# Mutational analysis of a minibinder against a Methylococcus PqqD family protein

The target was a PqqD family protein from Methylococcus, or possibly one domain of it. Its site comprised strands and adjoining loops, with hydrophobic side chains set among acidic ones.

Target sequence: MTEETGLSNYRTIAIPEPVVFEKVGEETVLLNLDTGFYFGLNPVGSRMWELLVATKNPASVLASMREEYDVDDDVLERDLANLIRDLAEKKLIELE

Starting minibinder, 87 residues: SEVDDYLRVFPRFAEEVRRYLRKEARRGASREELKKFVEKNIAALREILEPALERKRDDPEARRRIREGYERARAELERLLEEVEAQ

Structure prediction before any mutation:
């Protein structure tokens, strides 16, 4: 296993059982019932979340986002990484 | 509509709090733990409400409907809290 390659900076993620979420317009509201932390996602973050839920795989999310958005690849990767960090800190996802 | 989405979100989250509360009670959570759980989630509902009201600051009818939906969900959670305290 190539642990330090950087080819896959993200493993898979899991959504903890107490996490609930609902779409509101083009945005998403998330809540972890255990911690009481809520998190609101703007439309871009909401799309990232949809892809995270569907694939559980950040690399797959990034690939899909690059096809859908006309932004610098480095910006998109940084935004996704920041989102994943924020979600993990609020226990809205678990990194595996 | 966005207003309709909020009116769905509040009761959905209140129902999830109730379901999770029952699960934690079956797992042996203490009365104090269950009380804190409900209180924490009452506070979380307010955090959902405030941005919604700000987004609709120029629409008094939308604000009224959203707030009413929130108040119904909050009342449901306060009833759960009373049930926990009575146990």
């Amino acid at each position: 296993m190539t642990e330090e390659t950087g080819l896959s900076n993200y493993r898979t993620i899991a959504i903890p059982e107490p996490v609930v979420f609902e779409k509101v317009g083009e945005e998403t509201v998330l809540l972890n019932l255990d911690t009481g932390f809520y998190f609101g996602l703007n439309p871009v973050g909401s799309r990232m979340w949809e892809l995270l839920v569907a694939t559980k795989n950040p690399a797959s999310v990034l690939a899909s986002m690059r096809e859908e958005y006309d932004v610098d690849d480095d910006v998109l990767e940084r935004d996704l990484a920041n989102l994943i960090r924020d979600l993990a800190e609020k226990k809205l996802i678990e990194l595996e | 509509s966005e207003v309709d989405d909020y009116l769905r979100v509040f009761p959905r989250f209140a129902e999830e709090v109730r379901r999770y509360l029952r699960k934690e009670a079956r797992r042996g959570a203490s009365r104090e733990e269950l009380k804190k759980f409900v209180e924490k989630n009452i506070a979380a509902l307010r955090e959902i409400l405030e941005p919604a009201l700000e987004r609709k600051r120029d629409d008094p009818e939308a604000r009224r409907r959203i707030r009413e939906g929130y108040e119904r969900a909050r009342a449901e959670l306060e009833r759960l809290l009373e049930e926990v305290e009575a146990q």

Two binder helices lay across the site. Helix 1 ran from target V24 past V20 to E17, while helix 2 covered target L33 through Y38 and reached E27. All structures and outcomes here were computed, and no affinity was measured. Each mutant was built on the best design so far and compared with it.

## 1. Y6M and Y20R

In helix 1, binder Y6 packed on target V24, and Y20 on target E17, P18 and L33. The double mutant was predicted to bind worse and was dropped. M6 still met V24, while R20 traded packing for salt bridges to target E17 and D34. Charge pairing may have been a poor substitute for covering nonpolar surface, although Y6M could also have contributed.

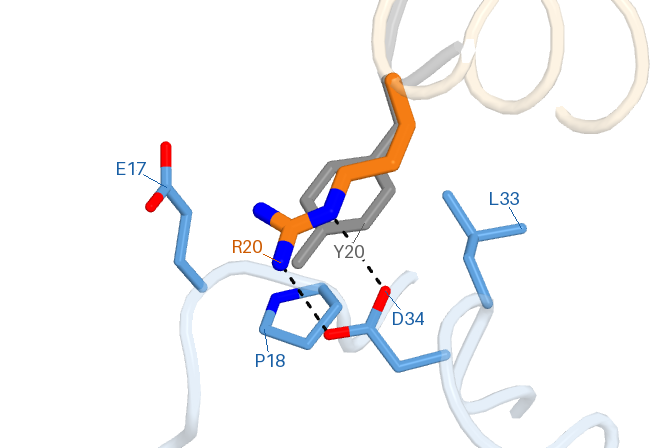
Y20R with target E17, P18, L33 and D34, showing the old side chain in gray, the new one in orange and target residues in blue. Only one of the repeated predictions is pictured each time, with dashes for its possible hydrogen bonds; only those that persist from model to model count as bonds in the text.

## 2. Y20Q

Binder Y20, whose ring lay against target E17, P18 and L33, became glutamine. Predicted affinity fell sharply, and tyrosine was retained. Q20 only grazed target E17, L33 and D34, suggesting that a smaller, polar side chain could not cover this patch.

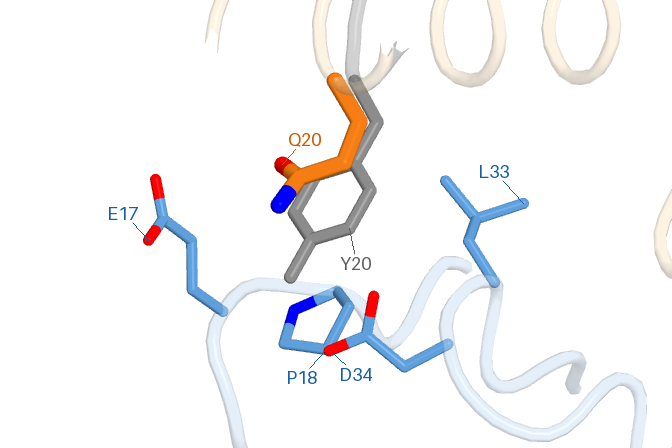
Y20Q beside target E17, P18, L33 and D34.

## 3. R12H

Binder R12 in helix 1 packed on target E22 and formed a salt bridge with it. The histidine mutant scored about the same and was not adopted. H12 kept the packing and hydrogen-bonded to E22, which apparently served as well as the charge pair.

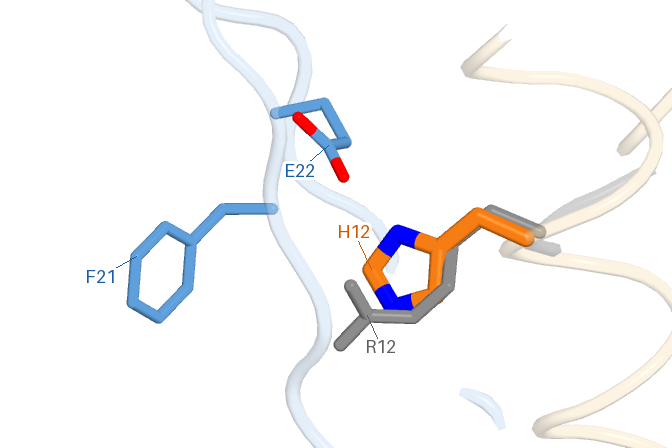
R12H with target F21 and E22.

## 4. E16S and E47K

Binder E16 in helix 1 rested on target V20, and E47 in helix 2 on target Y38. This mutant was far inferior by the score and was discarded. K47 still packed on Y38, but S16 scarcely reached target V20 or L33. Lost packing at position 16 was a plausible cause, though the two mutations were not separated.

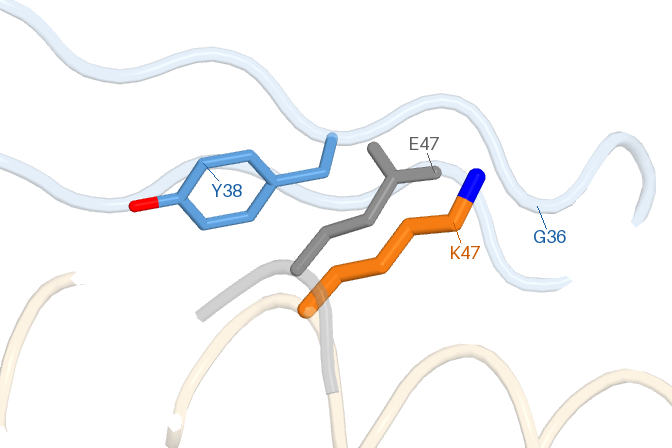
E47K with target G36 and Y38.

## 5. V17G

Binder V17 in helix 1 made only marginal contact with target L33. Glycine left predicted affinity essentially unchanged, so valine stayed. G17 was equally peripheral, and nearby contacts shifted, with binder K40 and A44 losing their packing on target G36. The valine seemed to contribute little to the interface.

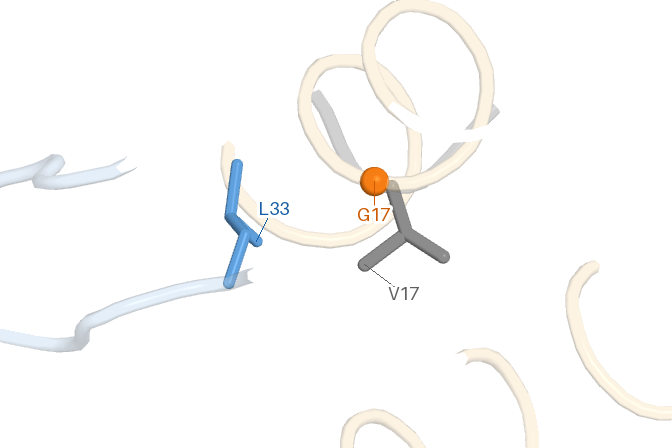
V17G near target L33.

## 6. Y20W

Tryptophan replaced binder Y20 over target E17, P18 and L33. The mutant was predicted to bind worse and was set aside. W20 kept all three contacts and added a hydrogen bond to target D34, but binder K40 lost its packing on target D34 and G36. The larger ring may have disturbed the fit of helix 2 against this loop.

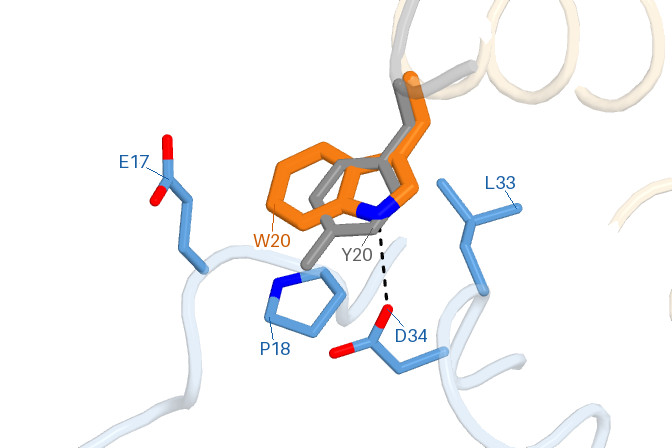
Y20W among target E17, P18, L33 and D34.

## 7. E2V and P51E

Binder E2 in helix 1 brushed target V24 and G25, and P51 in helix 2 brushed target Y38. Predicted affinity rose, and this mutant became the best design so far. V2 remained marginal, whereas E51 packed on Y38 and hydrogen-bonded to it despite lying near the like-charged target E27. Binder E47 lost its own packing on Y38. The new contact, or removal of a proline from the helix, could explain the gain, but neither mutation was tested alone.

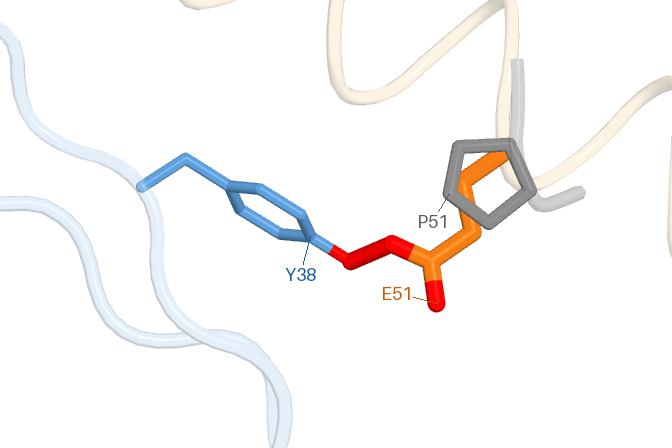
P51E beside target Y38.

## 8. Y6I and R12M

Binder Y6 lay on target V24, and R12 was paired with target E22. The double mutant scored far worse and was not kept. No reliable binding pose emerged, so its contacts could not be interpreted. Methionine cannot offer E22 the polar interaction of arginine or histidine, but the change at position 6 may have mattered too.

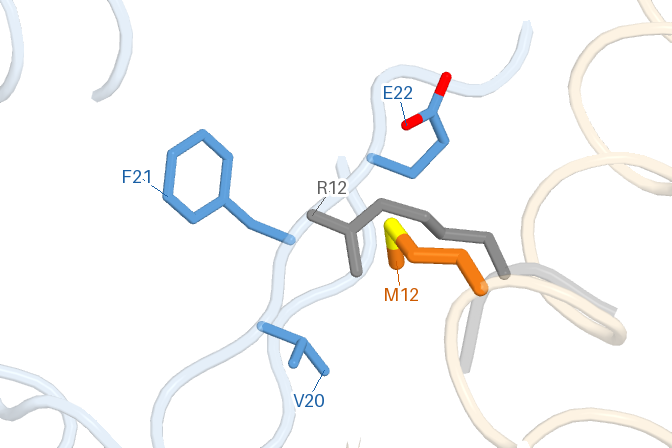
R12M with target V20, F21 and E22.

## 9. R12H

Histidine again replaced binder R12, the salt-bridge partner of target E22, now alongside V2 and E51. Predicted binding was comparable, and arginine remained. H12 packed on E22 and hydrogen-bonded to it, consistent with either polar residue suiting this position.

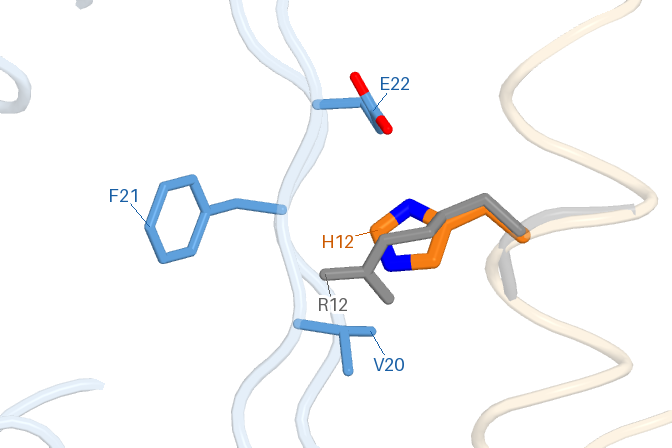
R12H next to target V20, F21 and E22.

## 10. N41D

Binder N41 in helix 2 packed on target L33 and hydrogen-bonded to its backbone. The aspartate mutant was inferior by the score and was dropped. D41 kept the packing but lost the bond, probably because aspartate lacks the amide donor that a backbone carbonyl needs. Binder K40 also lost its backbone bond to target D34, and binder F37 its packing on L33.

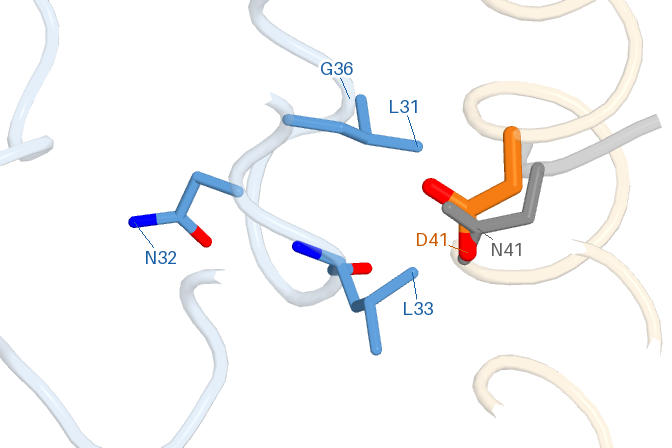
N41D with target L31, N32, L33 and G36.

## 11. E16F

Binder E16, which packed on target V20, became phenylalanine. Predicted affinity dropped steeply, so glutamate was retained. F16 still packed on V20, while binder E51 lost its hydrogen bond to target Y38. These contacts did not readily explain so large a loss.

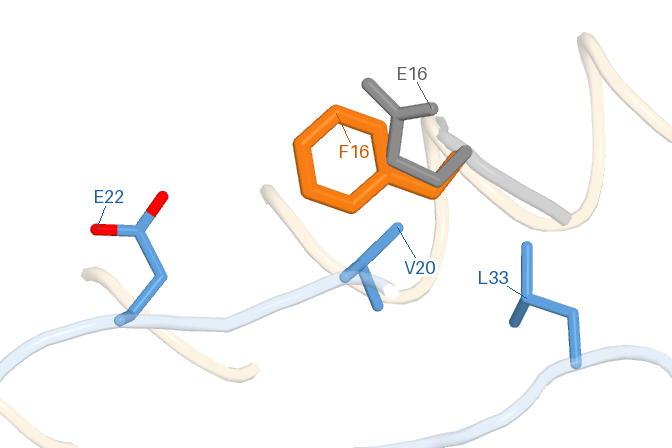
E16F with target V20, E22 and L33.

## 12. I48A

Binder I48 in helix 2 packed on target V29 and Y38. With alanine there, the design was predicted to bind much worse and was discarded. A48 reached only Y38, and the pose shifted, with binder V9 and F13 losing their packing on target E22. Isoleucine's bulk probably filled hydrophobic space that helped seat both helices.

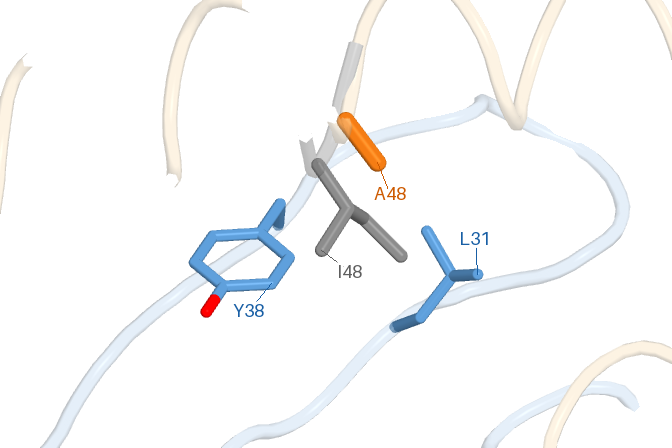
I48A with target L31 and Y38, with the old binder overlaid on the new pose.

## 13. E47G

Binder E47 by now made only slight contact with target Y38. The glycine mutant was superior by the score and became the best design so far. G47 hardly touched Y38 either, but binder A44 regained its packing on target G36. Binder E51 lost both its hydrogen bond to Y38 and its proximity to target E27. Removing the side chain may have let helix 2 settle more favorably.

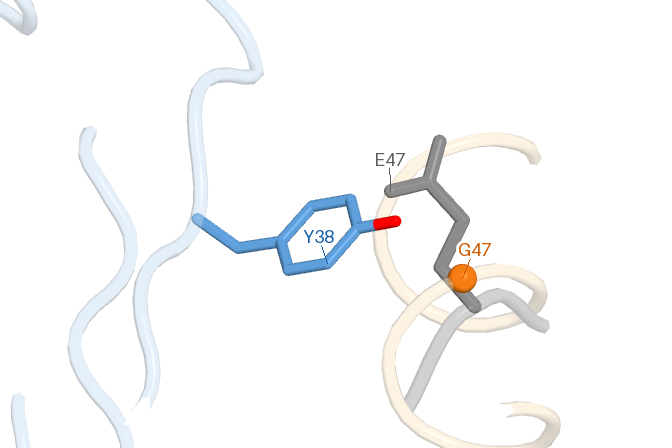
E47G beside target Y38.

## 14. D5E

Binder D5 in helix 1 packed on target V24 and hydrogen-bonded to the backbone of target G25. Lengthening it to glutamate lowered predicted affinity, and aspartate stayed. E5 made the same contacts, which left the loss unexplained, although a longer side chain might hold that bond less firmly.

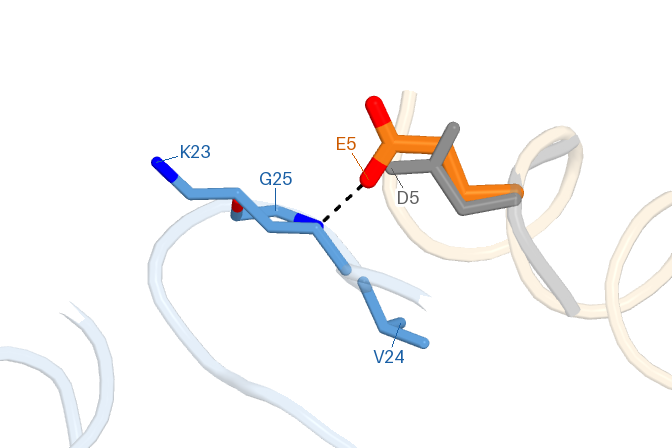
D5E with target K23, V24 and G25.

## 15. K40N

Binder K40 in helix 2 packed on target D34, T35 and G36 and hydrogen-bonded to the D34 backbone. Asparagine made little difference to the score and was not carried forward. N40 merely skimmed T35 and G36, while binder Y20 gained packing and a hydrogen bond with D34. Those gains may have offset the loss, or the lysine contacts were dispensable.

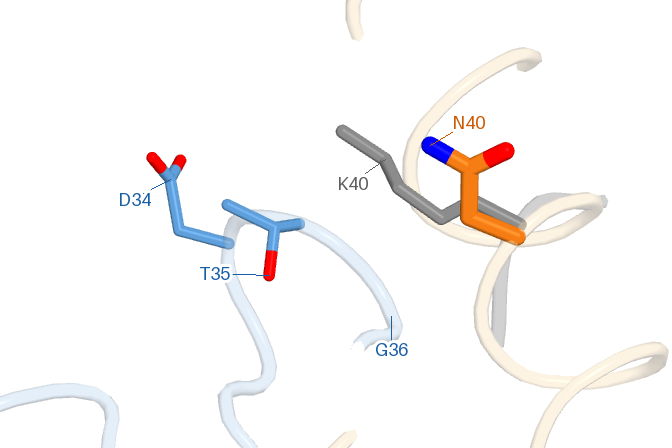
K40N along target D34, T35 and G36.

## 16. Y20M and K23M

In helix 1, binder Y20 packed on target P18 and L33, and K23 formed a salt bridge with target E17. Predicted affinity fell with the two methionines, and neither was kept. M20 preserved both packing contacts, but M23 had almost no contact with E17. Loss of the salt bridge, the aromatic ring or both could have been responsible.

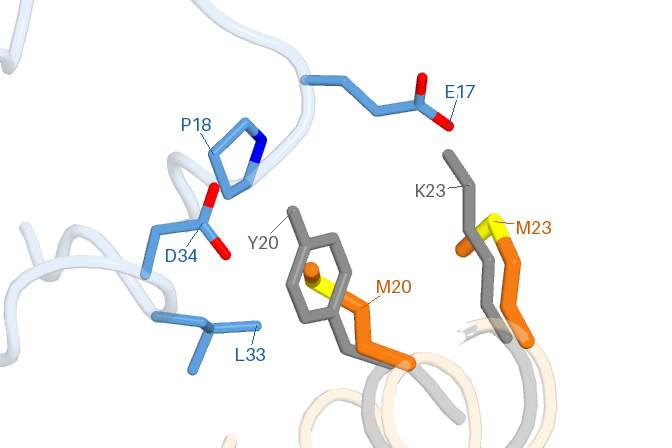
Y20M and K23M with target E17, P18, L33 and D34.

## 17. R12H

Binder R12, still paired with target E22, was changed to histidine in the design carrying G47. The score was similar, and arginine was retained. H12 once more packed on E22 and hydrogen-bonded to it, suggesting that a salt bridge was not required.

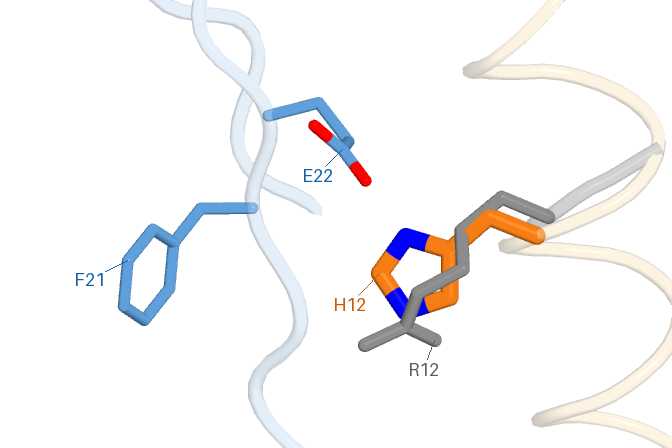
R12H against target F21 and E22.

## Final design and preferences of the target

The best design overall was mutant 13, carrying E2V, P51E and E47G. It was predicted to bind far better than the starting design, with a confidently modelled interface.

Final sequence: SVVDDYLRVFPRFAEEVRRYLRKEARRGASREELKKFVEKNIAALRGILEEALERKRDDPEARRRIREGYERARAELERLLEEVEAQ

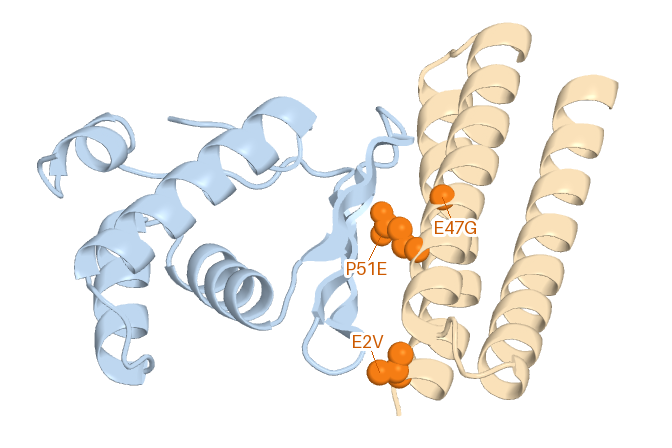
The final complex, with the target in pale blue, the binder in pale orange and side chains that differ from the start as orange spheres.

The predictions favored well-fitted hydrophobic packing: tyrosine at binder position 20 over target P18 and L33, and a bulky aliphatic residue such as I48 over target V29 and Y38. Binder F13, never mutated, spanned target V20, F21, E22, V29 and L31.

Around this core, they favored short D5 at the target G25 backbone, the N41 amide at the target L33 backbone, E16 against target V20, and arginine or histidine at position 12 facing target E22. Near target Y38, glycine was preferred to glutamate at binder position 47, and E51 was favored in combination with V2. Binder positions 17 and 40 tolerated smaller residues.

The predictions argued against shrinking binder I48, making position 41 acidic, lengthening D5, placing phenylalanine at position 16, or replacing Y20, even with a residue that added polar contacts.